The target is a pyrimidine nucleoside phosphorylase C-terminal domain-containing protein from unclassified Ignavibacteria.

Target sequence, possibly a single domain: MKRNEYGILVQIKAKFDSTCIETGDAIKKGDPILWAKGTKQLYCMDSKEAQNYFEAKFDEEILSPSQKYY

Starting minibinder: HGKYYLLYMGKSAKEIFESVKKEFEKRGVTFKAEAFPTSSSTTYFLYIRSKNKAVRFFLSDRPRKKSRLNDVPLSEFKSVKDVVEYAEAKLRQ

The predicted pose of the binder on its target:
């Protein structure tokens, strides 16, 4: 579970046209994004926040896959 | 026309992404790779891990989103081979 200053981030498809809080880039309905759950804070996949999110996620998947199945 | 390509080393972001994936598959190192297509562009992320070292690639086909290996812009490399060699050197440090 990944967190930032706004809360827990989840990967979703955008439900509306919107704007990335970090980069200001346009987000179109249907785009893959990160959402700080329970807020209006959205991150496009080009954002530094998205890079940090996927780095941490991939680290977890690579380094501790067997612990997940106990 | 609303479509354009940013090329590094004569290759698109997609071509570089696929070439780097192949090179690291051949080397047997652990990595994860994802492509995130949107309505206007595609972002590619590659994360390579060896022991306690890691290398991350960020690639985009948008001109103003600079593709890079860690913090090094891909424009500083002359070939995909040089990119892979630099990444391997970082993994061995």

Every structure and outcome below is a computed prediction, and none has been measured experimentally.

F45T/R56K/R62A is predicted to be deleterious. In the starting design, our first template, Phe45 lies on the binder's second strand against target Phe54, Glu55 and Phe58, while binder Arg56 forms a salt bridge with Glu55. Binder Arg62 only grazes the target. The variant cannot be placed reliably, so its contacts are unknown. Losing the aromatic ring is a plausible cause, but the mutations are not tested separately.

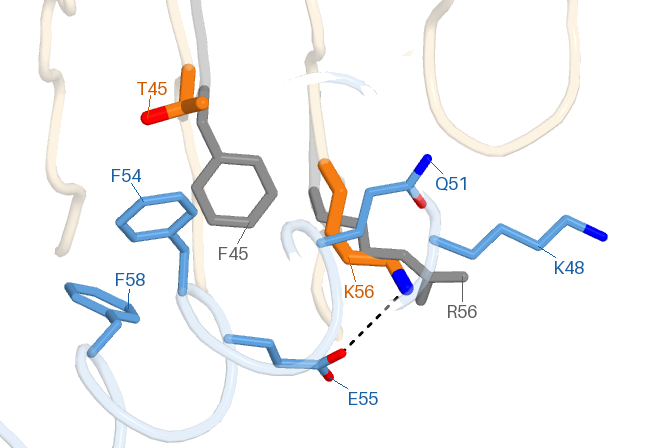
F45T and R56K near target Lys48, Phe54, Glu55 and Phe58, with old side chains in gray, new ones in orange and target residues in blue. The close-ups each come from a single predicted structure, whose polar contacts are dashed; the text follows the consensus of the predictions, so the two can differ.

F36N/S39Q/F58Y is expected to hurt. Binder Phe36, on the first strand, rests on target Pro32, Met45 and Phe54, and asparagine loses Pro32. The binder's new Gln39 reaches target Lys28 and Lys29, and its Tyr58 hydrogen-bonds to target Asp46. These gains may not repay the cost of putting a polar amide on a hydrophobic patch.

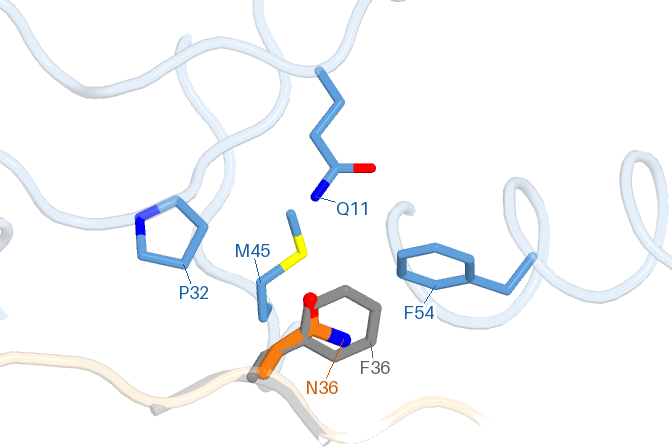
F36N beside target Pro32, Met45 and Phe54.

The prediction for E34W/F36R/R56Q is strongly deleterious, with no dependable binding arrangement. The variant puts a bulky ring where binder Glu34 meets target Phe58, brings a charge to the hydrophobic patch at binder position 36, and removes the charge that pairs with target Glu55. Any of these could contribute.

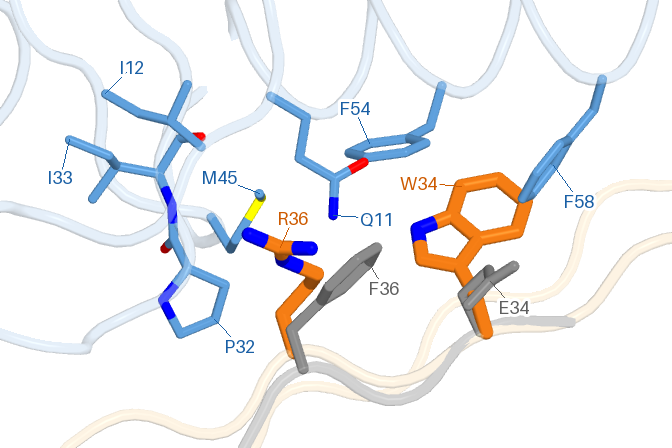
F36R and E34W laid onto the template's pose, near target Pro32, Met45, Phe54 and Phe58.

P37F is predicted to be neutral. Proline and phenylalanine alike only brush target Pro32 from this first-strand position, so the larger ring finds no new surface to cover. The hydrogen bond from binder Thr43 to target Asp46 disappears without evident cost.

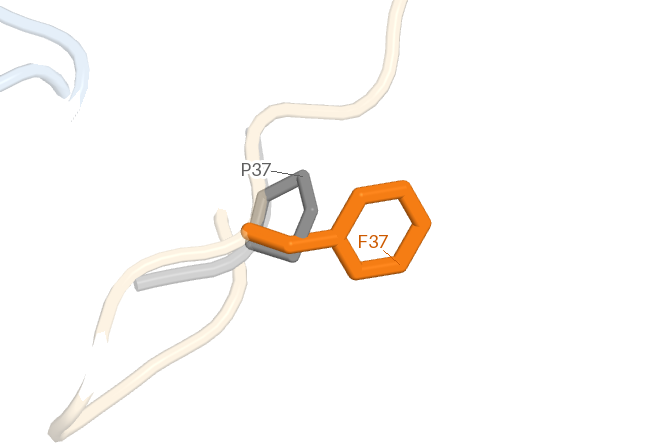
P37F, with no target residue near enough to be drawn.

F31T/Y47D/R64Y is expected to be harmless. Binder Tyr47, on the second strand, lies across target Glu55, Phe58, Asp59 and Ile62 and hydrogen-bonds to Asp59. Aspartate keeps only the Phe58 packing and sets a negative charge near Asp59, while Thr31 loses a marginal contact. New interactions may compensate: binder Tyr64 packs against and hydrogen-bonds to target Asp25, and binder Arg56 pairs with Asp59. The template stays unchanged.

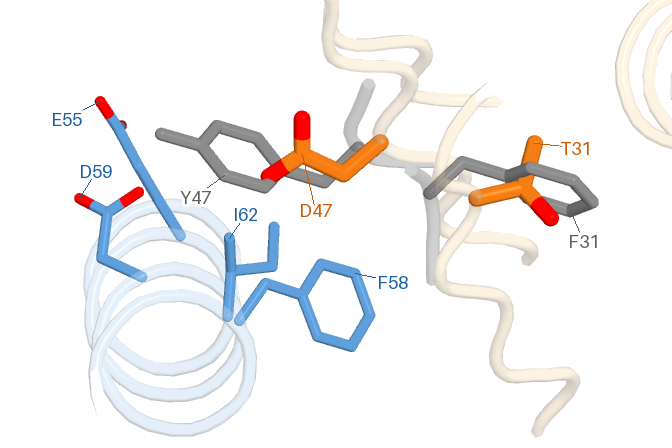
Y47D and F31T with target Glu55, Phe58, Asp59 and Ile62.

On its own, F36M is predicted to be harmful. Methionine still meets target Met45 and Phe54 but, like asparagine, loses Pro32. Being hydrophobic is apparently not enough here, and a flexible chain may cover the patch less well than the ring.

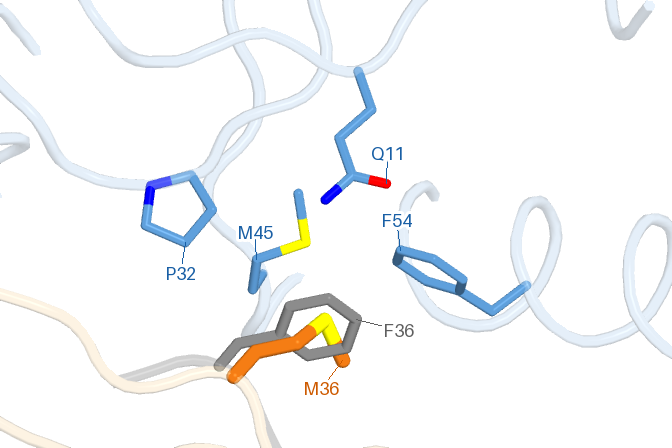
F36M next to target Pro32, Met45 and Phe54.

F58W is predicted to be neutral. On the binder's third strand, tryptophan rests against target Asp46 and Gln51 just as phenylalanine does. The site seems to have room for a larger ring without rewarding it.

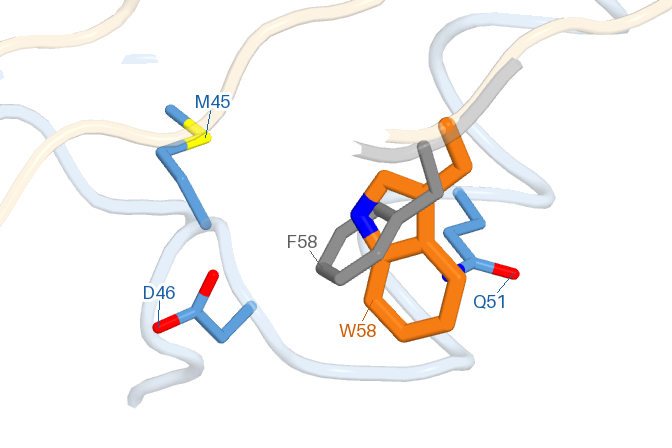
F58W alongside target Met45, Asp46 and Gln51.

A33V/Y47K/R49I is expected to hurt. Binder Arg49, on the second strand, forms a salt bridge with target Asp59 and lays its long chain against Ile62 and Leu63; isoleucine keeps only Ile62. Binder Lys47 takes over the salt bridge but covers less of the target helix than tyrosine, and Val33 remains peripheral. Binder Thr30 also loses target Ile62, so thinner packing may explain the result.

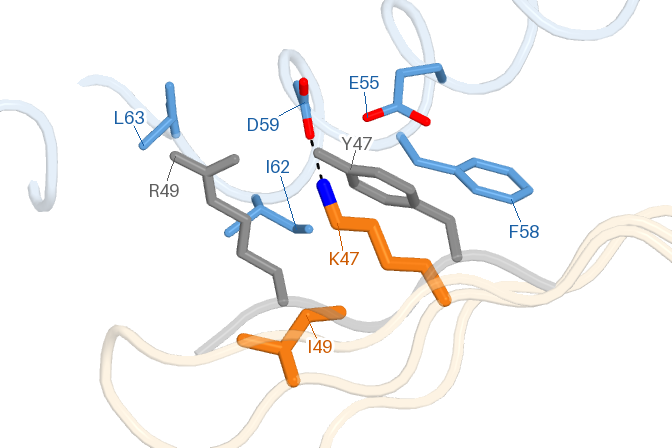
Y47K and R49I facing target Phe58, Asp59, Ile62 and Leu63.

T43S/K65A is predicted to be beneficial and becomes the template. Binder Ser43, on the second strand, retains threonine's contact with target Met45 and its hydrogen bond to Asp46. In a binder loop, Ala65 meets Asp46 as lysine did. The gains appear elsewhere: binder Phe36 reaches target Gln11, and binder Phe45 reaches Met45. Smaller side chains may let the strands settle closer, though neither mutation can be credited alone.

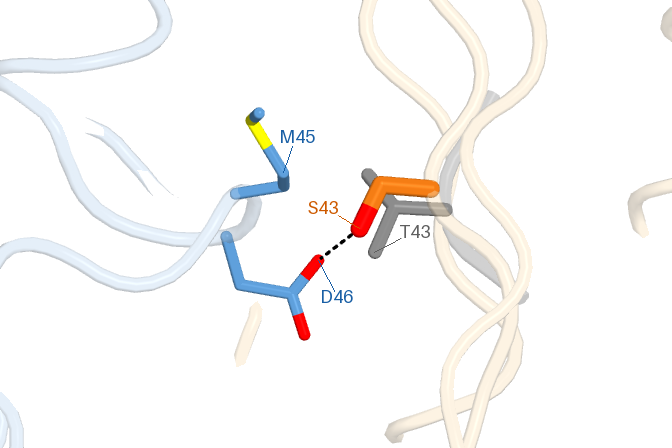
T43S beside target Met45 and Asp46.

S43N/R49K/R64S is predicted to be very harmful, and the model finds no convincing placement. The variant replaces the binder's small hydroxyl beside target Asp46, shortens the side chain paired with Asp59, and removes the salt bridge that binder Arg64 makes with target Asp25 in this template. Their separate costs are unknown.

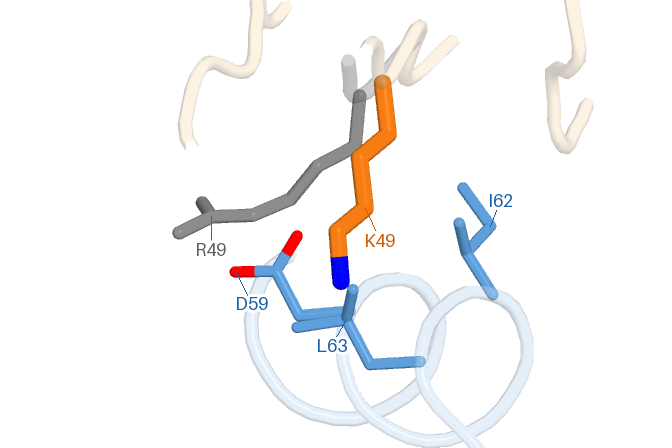
R49K laid onto the template's pose, with target Asp59, Ile62 and Leu63.

S41V/R49E/R68V is also expected to hurt badly. Binder Glu49 still lies against target Ile62 and Leu63, but the charge reversal ends the salt bridge with Asp59. Binder Val68 cannot hydrogen-bond to target Gln51 as arginine did. Val41 stays at the edge of target Asp46, which loses its hydrogen bond from binder Ser43. The lost polar interactions probably matter together.

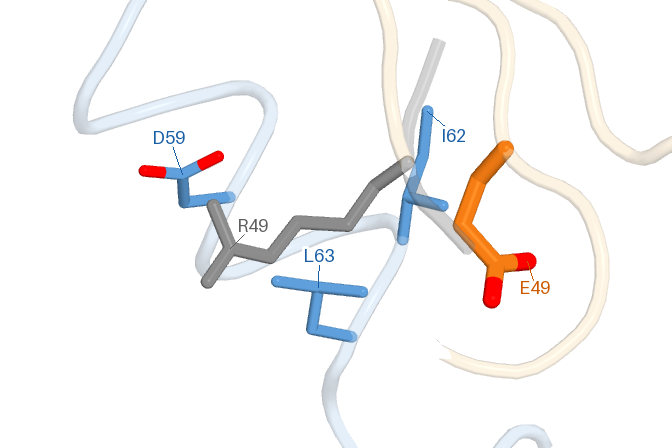
R49E opposite target Asp59, Ile62 and Leu63.

The single mutation S41D is predicted to be deleterious. Binder Ser41 sits in a loop, just grazing target Asp46, whereas aspartate makes no lasting contact. Repulsion between the acids may shift the binder, which would fit the loss of its packing against target Gln11, Met45 and Ile62 by Phe36, Ser43 and Thr30, respectively.

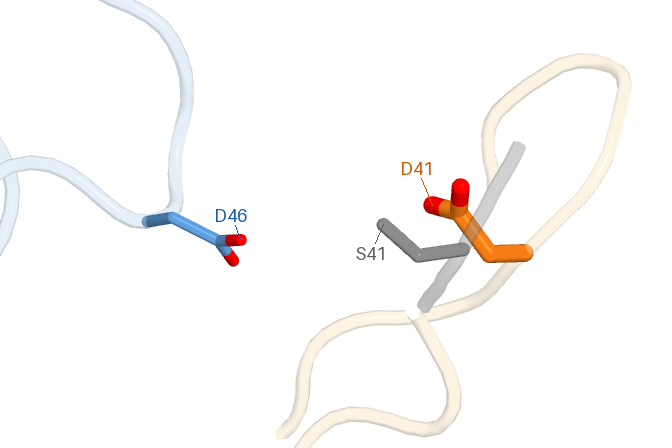
S41D near target Asp46.

R49L/F58Y/A65P is predicted to be strongly deleterious. Binder Leu49 keeps target Ile62 but gives up Asp59 and Leu63. Binder Tyr58 holds target Gln51 and loses Asp46, which Pro65 touches as alanine did. Binder Phe45 also leaves target Phe58, and the bridge from binder Arg64 to target Asp25 breaks. The damage is widespread and cannot be assigned to one mutation.

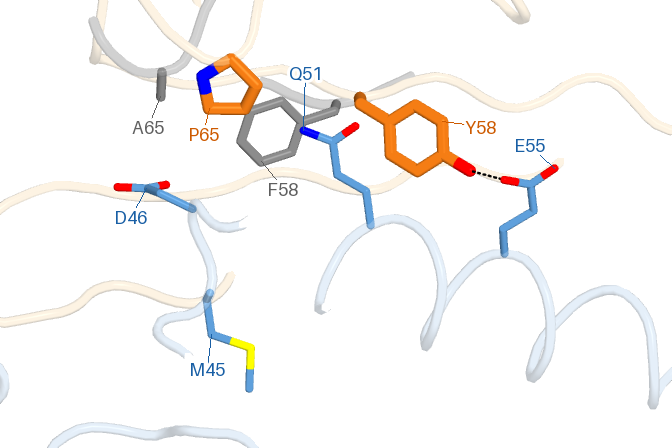
F58Y and A65P with target Met45, Asp46, Gln51 and Glu55.

F36V is expected to help, and it joins the template. Valine gives up target Gln11 but keeps Pro32, Met45 and Phe54, whereas asparagine and methionine lose Pro32. Its compact, branched shape suits a strand and may fit this patch more snugly. Binder Glu34 now reaches target Phe54 and binder Arg56 hydrogen-bonds to target Asn52, although the polar links to target Glu61 and Gln51 lapse.

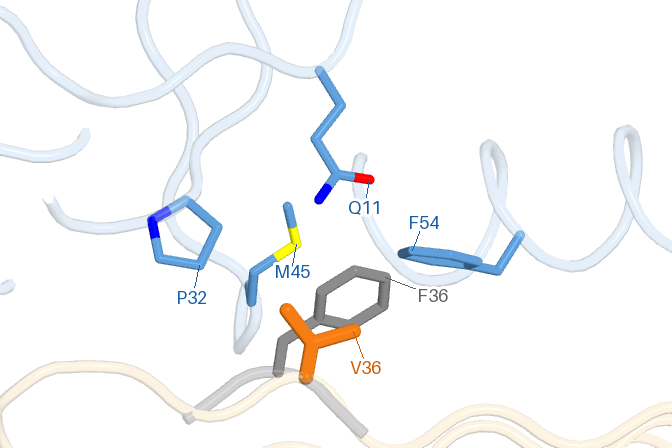
F36V among target Gln11, Pro32, Met45 and Phe54.

K32A is predicted to be harmful. In this template, binder Lys32 on the first strand no longer pairs with target Glu61, but it still lies against Phe58 and Ile62. Alanine reaches only Phe58. The lysine's value therefore seems to come at least partly from its hydrocarbon stem.

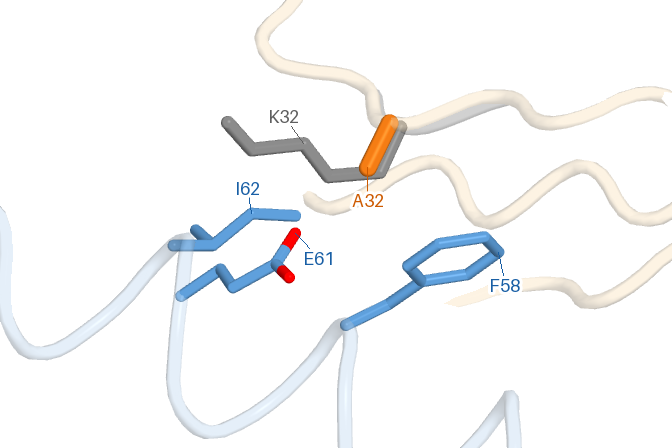
K32A with target Phe58, Glu61 and Ile62.

L46K is expected to hurt severely, leaving the binder without a reliable placement. Binder Leu46 has only a glancing contact with target Phe58, so the interface does not explain this. Strand side chains alternate sides, and this one, between Phe45 and Tyr47, probably faces the binder's core, where a charge would be costly.

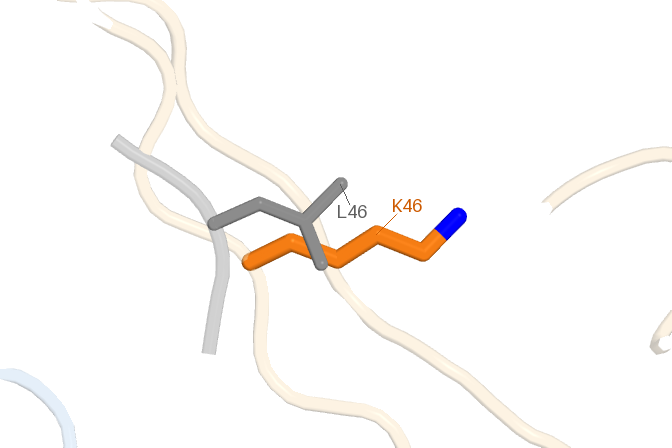
L46K, with no target residue within drawing range.

K14E/F57V/R68Q is predicted to be helpful and is carried forward. Binder Gln68, in a loop, restores the hydrogen bond to target Gln51, which arginine only skims in this template. It also removes a positive charge from the neighborhood of target Lys48. Binder positions 14, in the first helix, and 57, on the third strand, make no stable target contact before or after, but they could contribute through the fold.

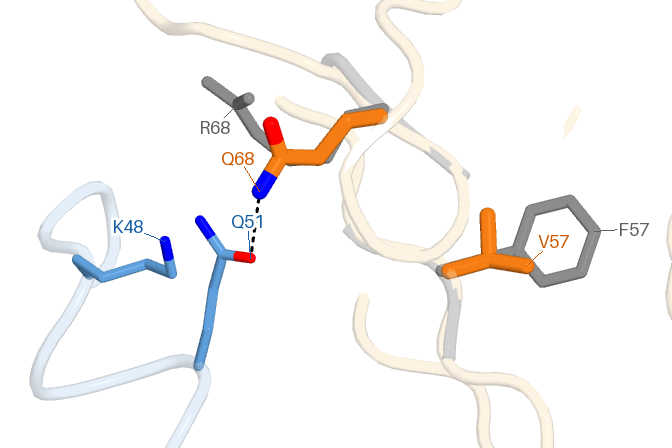
R68Q and F57V, with target Lys48 and Gln51.

L46Y is predicted to be highly deleterious. Tyrosine makes no lasting target contact, yet packing is lost between binder Thr38 and target Asp31, binder Phe45 and target Phe58, and binder Arg62 and target Asp25. Together with the lysine result, this suggests that the leucine supports the binder's sheet and that a bulkier or more polar replacement distorts it.

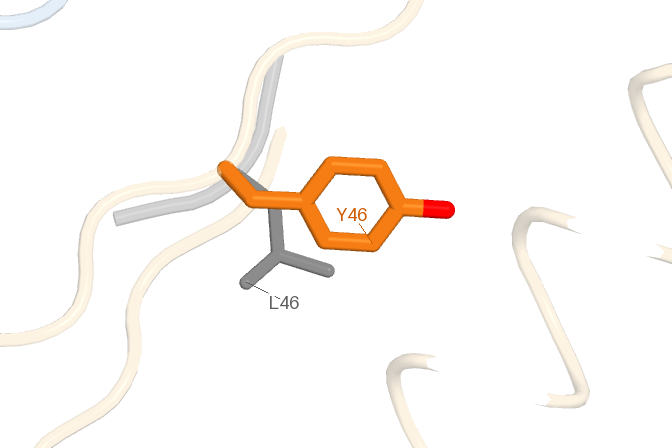
L46Y, with no target residue close enough to appear.

The best design combines T43S/K65A, F36V and K14E/F57V/R68Q. It is predicted to be far better than the start, with a confidently modelled interface.

Final sequence: HGKYYLLYMGKSAEEIFESVKKEFEKRGVTFKAEAVPTSSSTSYFLYIRSKNKAVRVFLSDRPRAKSQLNDVPLSEFKSVKDVVEYAEAKLRQ

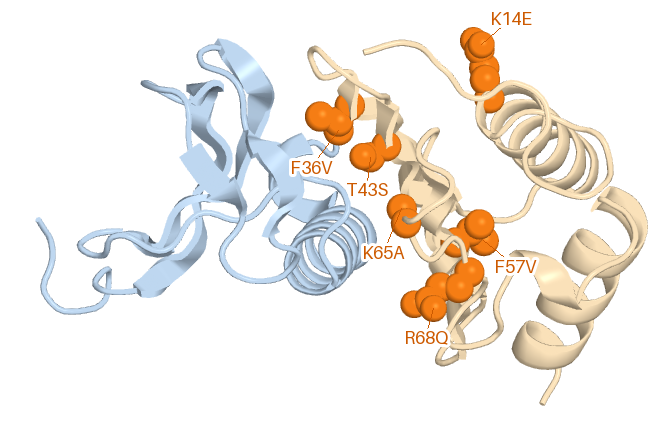
The final complex, with the target in pale blue, the binder in pale orange and side chains that differ from the start as orange spheres.

The predictions favor a binder whose strands cover the target's hydrophobic surface with well-fitted side chains. Binder position 36 does best with a compact valine against target Pro32, Met45 and Phe54, while the aromatic Phe45 spans target Met45, Phe54 and Phe58. Binder position 32 prefers a chain long enough to reach target Ile62. Binder Tyr47 covers target Phe58 and Ile62 and hydrogen-bonds to Asp59, although one variant replaces it without a net penalty.

Around this center, the favored design meets the target's acids with arginines and small hydroxyls. Binder Arg49 pairs with Asp59, Arg56 with Glu55, and Arg62 with Asp25 and Asp46, while binder Ser43 and Ser60 hydrogen-bond to Asp46. Every variant replacing Arg49 or Arg56 fares worse, though always alongside other mutations. An uncharged glutamine at binder position 68 suits target Gln51.

The predictions argue against methionine at binder position 36, and less directly against polar residues there. They also disfavor an acid at 41 near target Asp46, shortening Lys32 to alanine, and lysine or tyrosine in place of Leu46, which seems to support the interface from behind. Larger rings at binder positions 37 and 58 bring no predicted gain.